User: Which surface of the target does this binder cover? The target is archease from an Actinomycetota bacterium, possibly just one domain of it, and the design is a 91-residue minibinder.

Target: MECRIVEHTADIGIHVEADGADELFEGAAAGMFSIITDTSAVADREATEVSLEAGDTEGLMFKWLNELLYLADSRNVLFSRFEVSGVEAGRLHATAYGEGFDPARHTMNSEVKAATYHDLAVGREGGVWTATVIFDV

Starting binder: MNEEEFEEILELFYEYGLDEKEYKRFLETFEWMYERYEEYLNEDEGYEEFDDEDFINFMKTAGRMAGVPLKLSDEQYLELGKKIFNLFKNR

The two are predicted to dock like this:
């Protein structure tokens, strides 16, 4: 799995490559939170369950990333590790691991307000899954 | 779901230049946002009902998230937003 931050003038995003669809969604979530905070400082103390479905894989990615942002904000937590399953079946079952935000230990780098459909792409070429996601910051 | 109301909304999307992919993404985005709004109301957090500015801001946010190039007047956002909001409220 490989993830890199993509920047274009006023936009920030990620590009992720993985051998499987579930791994791609794990990588996208990890990439997004690496923009938000130093995930190495986020302890794996609490688990949050997520279940989602969508009509296509791009919609599933959109909902996945935005649900994580919603949960992080509404529960005042940060996530650093993700376990995902079921993506190819049109459903996502996941566990996001992290802990409550602690201003003494956690550094907030960038605010990500939303993952957007702008230039959103999720696909597979020759057994390699790829995604590009642009964020509203 | 009221089919006549949905058809009116589709006609407005078409009038504003959205294709099928764009309005589906907009509606999916709006639905996701609406479900989160409902969660706040049900949790009894003292959340007030939307005024006109709230509708306009909700619509602008949905457009940005959906990647949909809507450039409407505030009055157009308000009219469209109230129609879509009622569509989901009555589901």
């Amino acid at each position: 799995m490989e993830c890199r931050i993509v920047e274009h003038t006023a936009d920030i995003g990620i590009h992720v490559e993985a051998d499987g669809a579930d791994e791609l969604f794990e990588g996208a979530a990890a990439g997004m939170f690496s923009i938000i905070t130093d995930t190495s400082a986020v302890a794996d103390r609490e688990a949050t369950e997520v279940s989602l479905e969508a009509g296509d894989t791009e919609g599933l990615m959109f909902k996945w990333l935005n649900e994580l942002l919603y949960l992080a904000d509404s529960r005042n937590v940060l996530f650093s590790r993700f376990e995902v399953s079921g993506v190819e079946a049109g459903r996502l079952h996941a566990t996001a691991y992290g802990e409550g935000f602690d201003p003494a230990r956690h550094t907030m780098n960038s605010e990500v307000k939303a993952a957007t459909y702008h230039d959103l792409a999720v696909g597979r070429e020759g057994g390699v899954w790829t995604a590009t996601v642009i964020f509203d910051v | 779901m009221n089919e006549e109301e949905f058809e009116e909304i589709l006609e407005l999307f078409y009038e504003y230049g959205l294709d099928e992919k764009e309005y589906k993404r907009f509606l999916e985005t709006f639905e996701w946002m609406y479900e989160r709004y409902e969660e706040y109301l049900n949790e009894d957090e003292g959340y007030e009902e939307f005024d006109d500015e709230d509708f306009i801001n909700f619509m602008k946010t949905a457009g940005r998230m959906a990647g949909v190039p809507l450039k409407l007047s505030d009055e157009q956002y308000l009219e469209l937003g109230k129609k879509i909001f009622n569509l989901f409220k009555n589901r």

Advisor: It covers a helical face of the target running from Phe62 to Tyr70, the strand residues Ala114 and Asp136, and a loop bearing Tyr117. The binder meets this surface mainly with its second and third helices. All structures here are computed rather than measured, so every effect on binding is a prediction.

User: Each round edits the best binder so far, the working design. What comes of changing arginine 25 to histidine?

Advisor: Predicted binding is improved. On the binder's second helix, Arg25 forms a salt bridge with the target's Glu58 and rests against its Tyr117. Histidine keeps only the Tyr117 contact, and the binder's Glu28 also stops touching the target's Lys63. A compact ring may suit the space beside Tyr117, though the lost contacts do not explain a gain. His25 enters the working design.

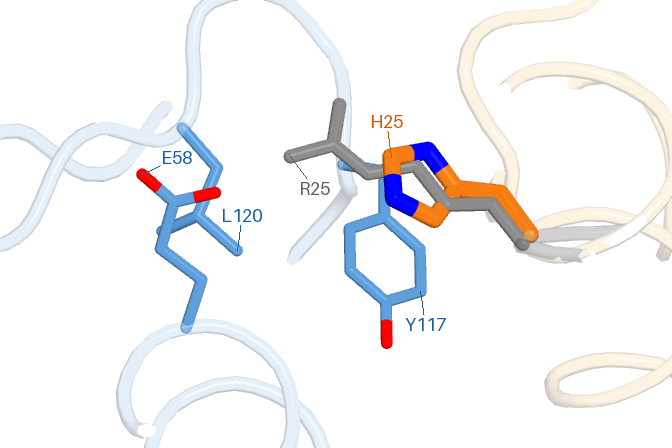
Arginine 25 to histidine, with the old side chain gray, the new one orange, and the target's Glu58, Tyr117 and Leu120 blue. Here and below, any dashes link polar atoms that lie close in one sampled model; only those that persist from model to model count as bonds in the text.

User: What about tryptophan 32 to phenylalanine?

Advisor: This edit is expected to enhance affinity. Trp32, also on the second helix, lies against the target's Lys63, Asn66 and Tyr70, whereas phenylalanine settles on Asn66 and Glu67. The smaller nonpolar ring may fit more neatly against these side chains of the target helix. Phe32 is carried forward.

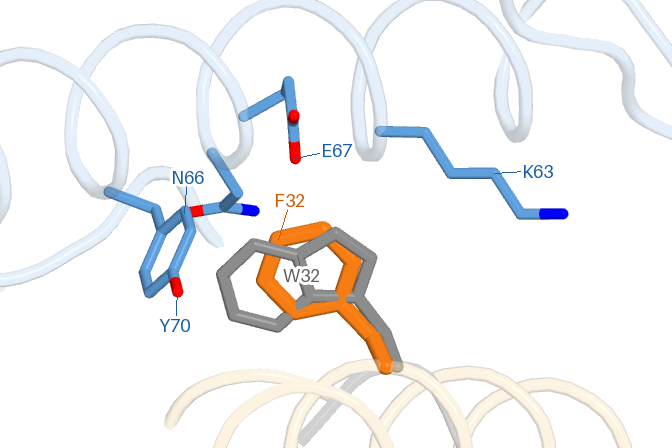
Tryptophan 32 to phenylalanine, beside the target's Lys63, Asn66, Glu67 and Tyr70.

User: And phenylalanine 55 to tyrosine?

Advisor: Predicted binding is essentially unchanged. Neither ring at this third-helix position makes a lasting contact with the target, so the added hydroxyl has no evident partner there. Phe55 stays.

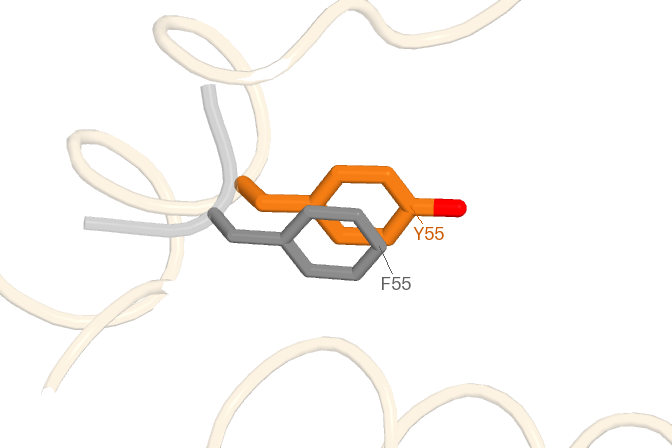
Phenylalanine 55 to tyrosine, with no target residue near enough to draw.

User: What happens with arginine 36 to lysine together with arginine 64 to threonine?

Advisor: Predicted affinity holds about level. On the second helix, Lys36 preserves arginine's salt bridge to the target's Glu67 and its contact with Tyr70. On the third, Thr64 still touches the target's Asp136 but gives up the salt bridge, which suggests that this charge pair is dispensable. Neither edit is kept.

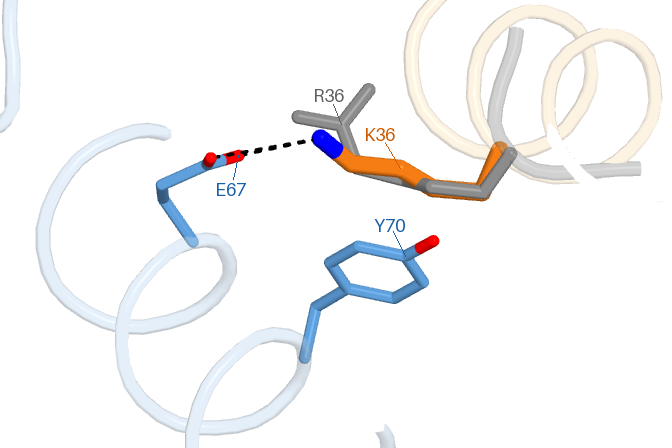
Arginine 36 to lysine, beside the target's Glu67 and Tyr70.

User: How does phenylalanine 32 to histidine fare?

Advisor: It is predicted to destabilize the complex greatly. Phe32 lies against the target's Asn66 and Glu67, but histidine retains only Asn66. A smaller, more polar ring probably covers this patch less well and costs more to withdraw from water. Phe32 remains.

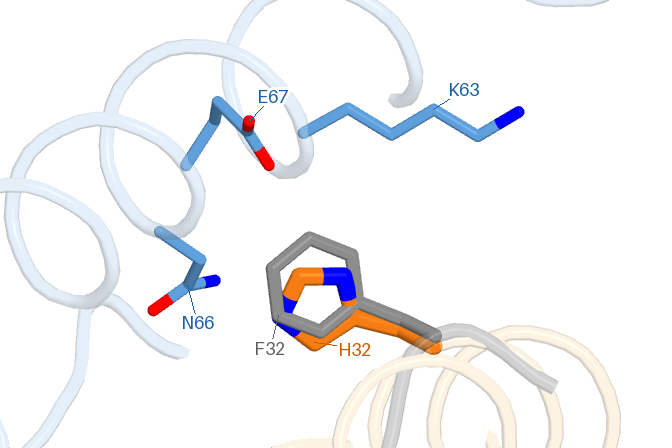
Phenylalanine 32 to histidine, near the target's Lys63, Asn66 and Glu67.

User: What of phenylalanine 32 to leucine with methionine 65 to leucine?

Advisor: Predicted affinity decreases. Leu32 keeps the target's Asn66 and trades Glu67 for Phe62. On the third helix, Leu65 trades the target's Phe62 for Asp136, while keeping Ala114 and a backbone-to-backbone hydrogen bond with Tyr117. Losing either the flat ring or methionine's flexible reach could be responsible, and the pair is dropped.

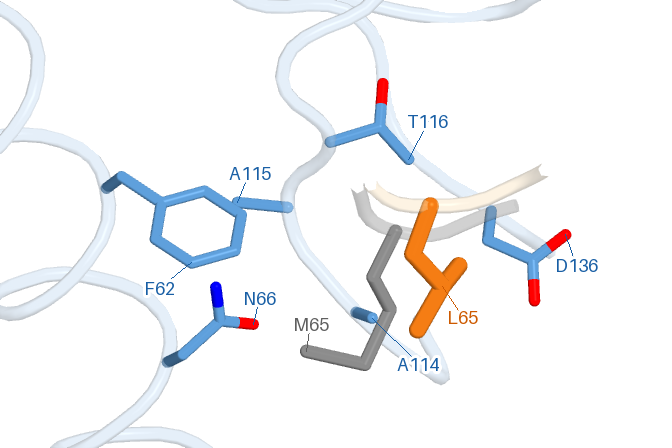
Methionine 65 to leucine, among target residues including Phe62, Ala114 and Asp136.

User: And glutamate 28 to glutamine with phenylalanine 32 to histidine?

Advisor: Predicted binding is sharply reduced. On the second helix, neutral Gln28 loses the salt bridge that Glu28 now makes with the target's Lys63, but keeps the hydrogen bond to Tyr117 and leans on that residue. His32 again loses the target's Glu67. Histidine alone causes a large predicted loss, so glutamine need not be at fault. Both are discarded.

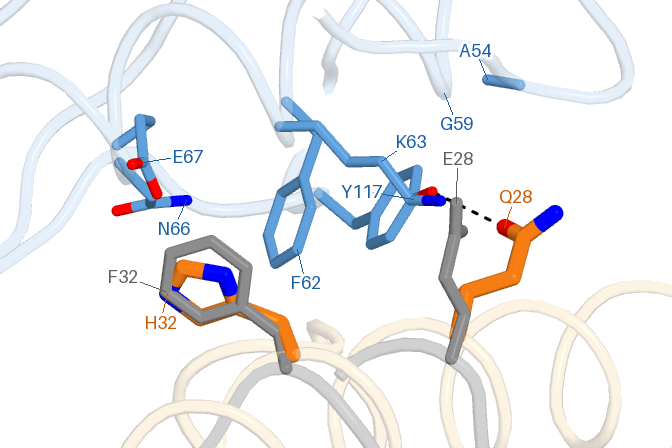
Glutamate 28 to glutamine and phenylalanine 32 to histidine, with target residues including Lys63, Asn66, Glu67 and Tyr117.

User: What does glutamate 3 to methionine do?

Advisor: It is expected to leave affinity about the same. This position is on the first helix, and neither side chain steadily engages the target. The working design keeps Glu3.

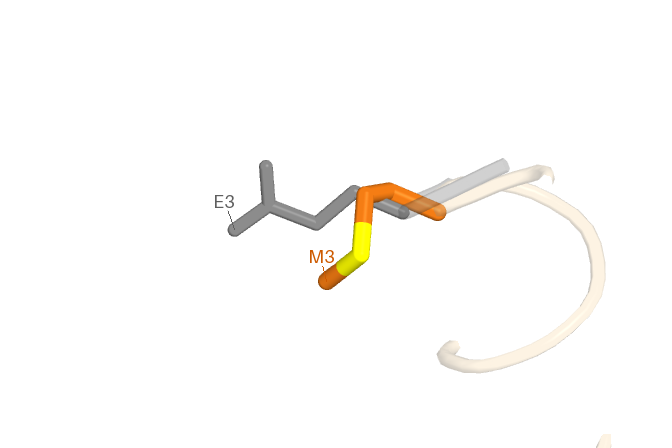
Glutamate 3 to methionine, with no target residue within drawing range.

User: How about methionine 65 to alanine?

Advisor: This edit is expected to reduce affinity. Alanine still touches the target's Phe62 and keeps the backbone hydrogen bond with Tyr117, but no longer reaches Ala114. The binder's Arg64 gains some packing against the target's Asp136, apparently too little to compensate. Methionine probably fills nonpolar space that a methyl group cannot, and it stays.

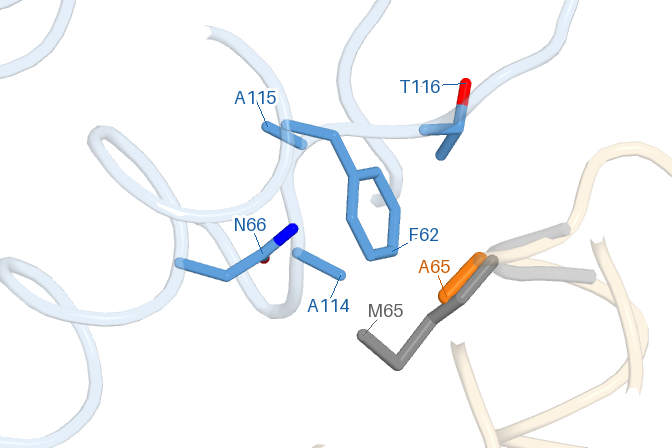
Methionine 65 to alanine, with target residues including Phe62, Asn66 and Ala114.

User: And glutamate 28 to glycine?

Advisor: Predicted affinity hardly moves. Glycine gives up the packing and salt bridge with the target's Lys63 as well as the hydrogen bond to Tyr117. Such polar contacts may bring little net benefit because water competes for the same groups. With no gain, Glu28 is retained.

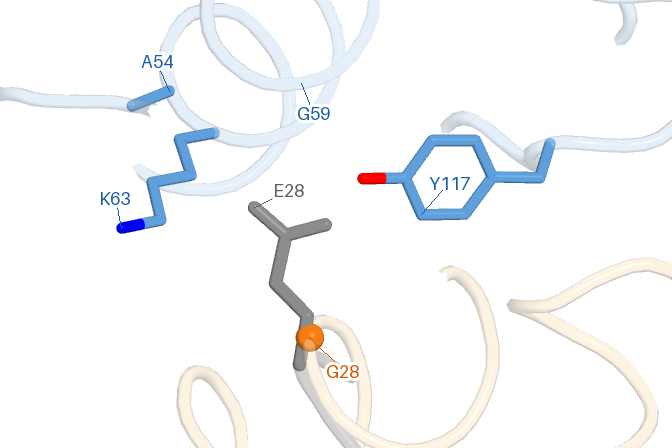
Glutamate 28 to glycine, near the target's Ala54, Gly59, Lys63 and Tyr117.

User: What follows from alanine 66 to phenylalanine?

Advisor: Predicted affinity decreases steeply. Ala66, on the third helix, only grazes the target's Tyr117, and phenylalanine merely brushes Tyr117 and His118. Those contacts do not explain the loss, though the bulky ring may crowd the binder's own structure beside the target loop. Ala66 stays.

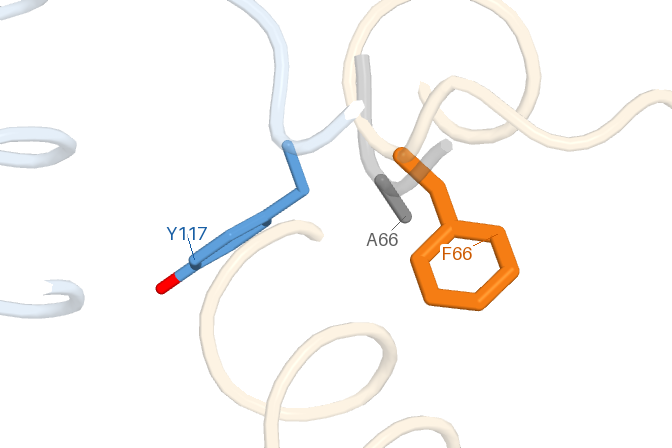
Alanine 66 to phenylalanine, beside the target's Tyr117.

User: What about phenylalanine 26 to leucine with tyrosine 37 to histidine?

Advisor: The pair is predicted to stabilize the complex. Position 26 is on the second helix and position 37 in the loop after it, and neither holds a contact with the target before or after. The effect may be indirect, through how the binder seats that helix, and cannot be assigned to either edit. Both join the working design.

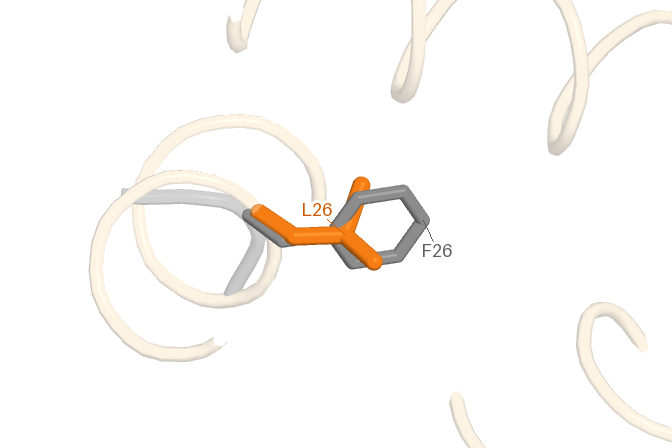
Phenylalanine 26 to leucine, with no target residue close enough to show.

User: How does arginine 36 to lysine do by itself?

Advisor: Predicted binding is about the same. Lysine again pairs with the target's Glu67 and lies along Tyr70, suggesting that either long, positive side chain serves. Arg36 stays.

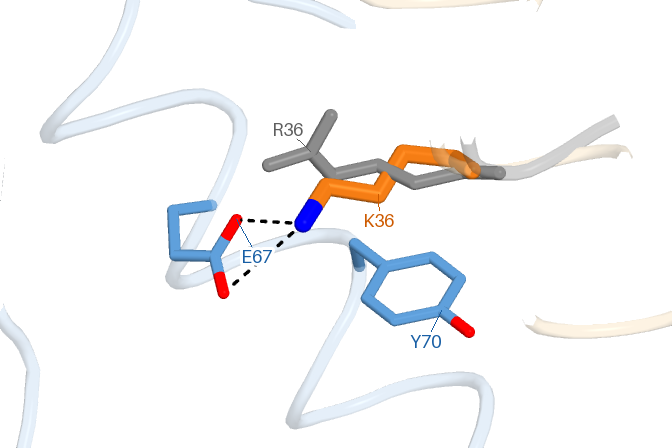
Arginine 36 to lysine, facing the target's Glu67 and Tyr70.

User: And lysine 71 to proline?

Advisor: The edit is predicted to destabilize the complex. Neither residue at this loop position has a persistent target contact, and a new salt bridge from the binder's Lys24 to the target's Asp56 does not account for a loss. Proline may restrict the loop's backbone unfavorably, and it is not adopted.

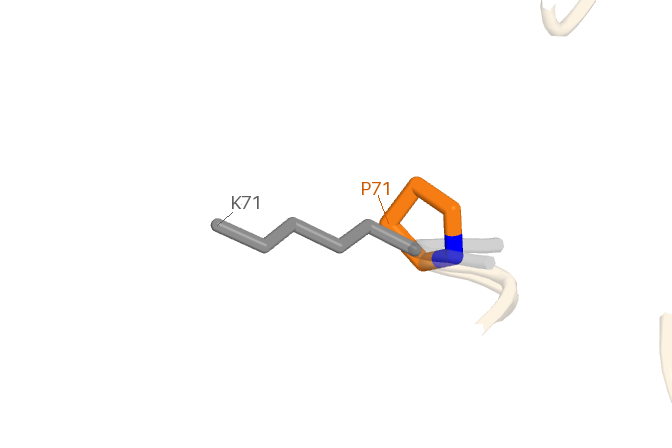
Lysine 71 to proline, with no target residue near enough to appear.

User: What comes of tyrosine 40 to aspartate with alanine 66 to tyrosine?

Advisor: Together they are expected to reduce affinity greatly. In the loop after the second helix, Asp40 replaces a glancing contact with the target's Tyr70 by a hydrogen bond. Tyr66 skims the target's Tyr117, as alanine does, and also His118. The resemblance to the Phe66 round points toward bulk at position 66, although Asp40 is not tested alone. Neither is kept.

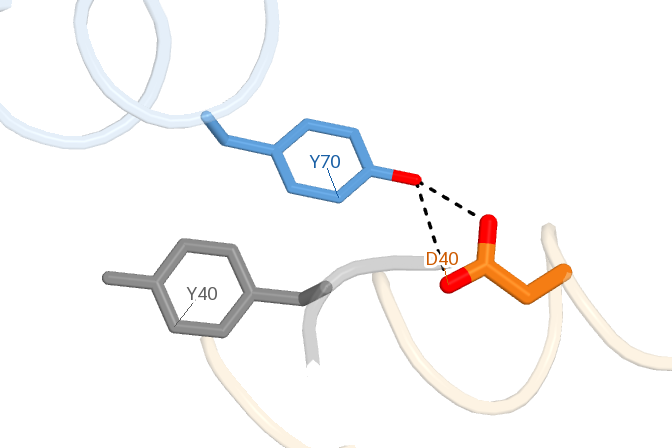
Tyrosine 40 to aspartate beside the target's Tyr70, with the old binder superimposed on the new pose.

User: What about arginine 36 to tyrosine?

Advisor: Predicted binding is much reduced. Tyrosine still rests on the target's Tyr70 but cannot form the salt bridge with Glu67. Since lysine keeps both contacts and is tolerated, positive charge appears to matter here. The working design keeps arginine.

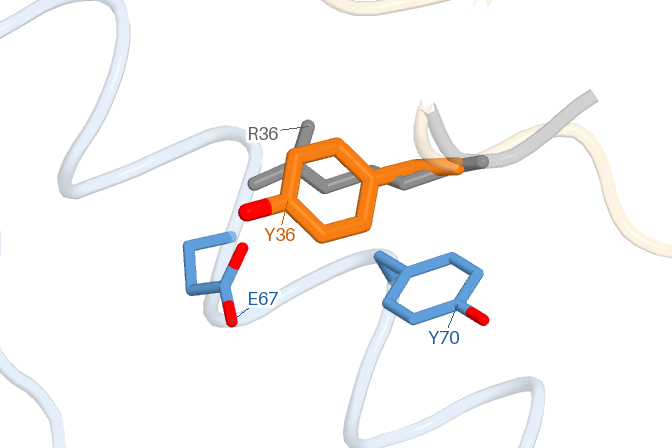
Arginine 36 to tyrosine, next to the target's Glu67 and Tyr70.

User: And glutamate 28 to tyrosine with arginine 36 to proline?

Advisor: A large decrease in affinity is predicted. Tyr28 lies against the target's Tyr117 instead of hydrogen bonding to it, and Pro36 loses both Glu67 and Tyr70. The binder's His37 picks up those two, and its Phe32 gains the target's Phe62, without rescuing the design. The lost charge and proline's tendency to break helices are plausible causes, though Tyr28 may contribute. Both edits are dropped.

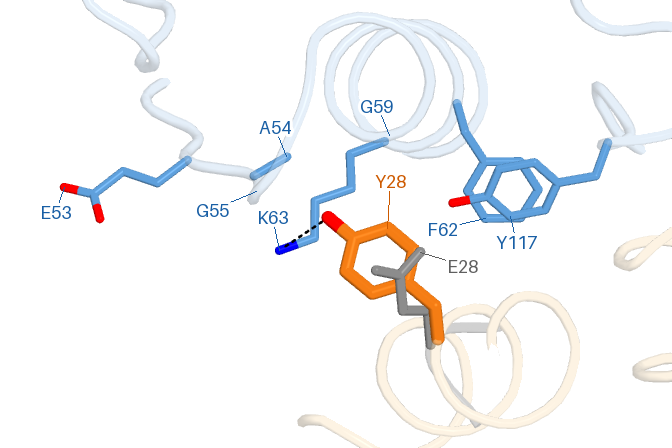
Glutamate 28 to tyrosine, among target residues including Phe62, Lys63 and Tyr117.

User: How do glutamate 28 to arginine and glutamate 39 to glutamine fare together?

Advisor: Predicted binding is reduced. Arg28 exchanges the hydrogen bond to the target's Tyr117 for packing against it and adds a salt bridge with Asp56. In the binder's loop, Glu39 lightly touches the target's Tyr70, Asp73 and Ser74, while Gln39 brushes only Tyr70. The cause is unresolved, but an added salt bridge evidently guarantees nothing. The pair is set aside.

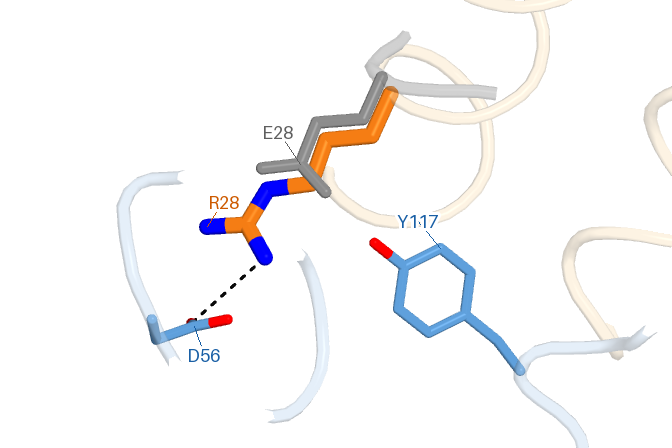
Glutamate 28 to arginine, with the target's Asp56 and Tyr117.

User: What happens with phenylalanine 32 to histidine and glycine 67 to isoleucine?

Advisor: They are predicted to destabilize the complex severely. Beforehand, Phe32 sits against the target's Lys63, Asn66 and Glu67, and the binder's loop residue Gly67 just reaches the target's Tyr117 and His118. The edited binder cannot be placed reliably, so its contacts are unknown. His32 could suffice to explain the loss, leaving isoleucine's role uncertain. Neither is carried forward.

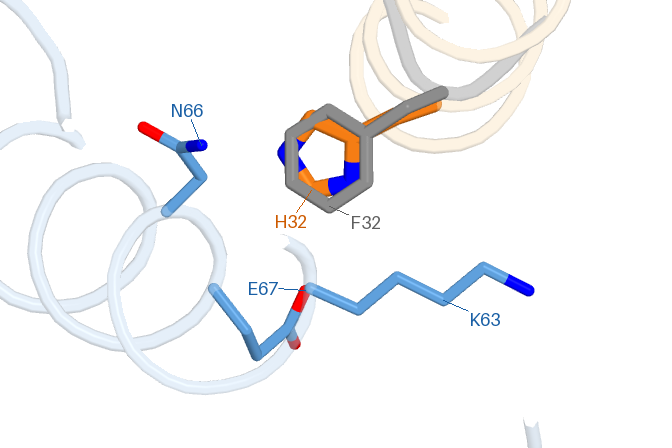
Phenylalanine 32 to histidine, shown with the target's Lys63, Asn66 and Glu67.

User: Which design is best overall?

Advisor: It combines arginine 25 to histidine, phenylalanine 26 to leucine, tryptophan 32 to phenylalanine and tyrosine 37 to histidine. Its predicted binding is greatly improved over the start, and its interface is modeled with confidence.

Final binder: MNEEEFEEILELFYEYGLDEKEYKHLLETFEFMYERHEEYLNEDEGYEEFDDEDFINFMKTAGRMAGVPLKLSDEQYLELGKKIFNLFKNR

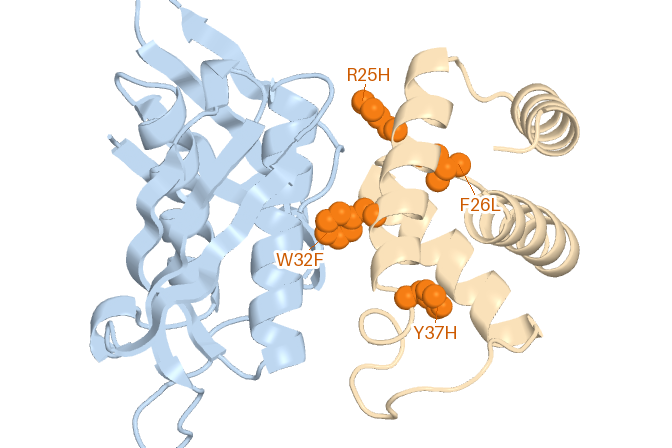
The whole final complex, with the target pale blue, the binder pale orange, and side chains that differ from the start as orange spheres.

User: So what does this target want from a binder?

Advisor: The predictions favor phenylalanine at binder position 32 against the target's Lys63, Asn66 and Glu67, and arginine or lysine at 36 to pair with Glu67 and lie on Tyr70. At 65 they favor methionine, spanning the target's Phe62 and Ala114 while its backbone bonds to Tyr117. Histidine is preferred to arginine at 25, beside the target's Tyr117, and the binder's Leu26 and His37 help as a pair without steady target contact.

The binder's Thr29 rests on the target's Phe62 but is untested, while the polar contacts of its Glu28 and Arg64 seem less essential. The predictions argue against histidine at 32, losing the positive charge at 36, trimming 65 to alanine, aromatic bulk at 66 and proline at 71.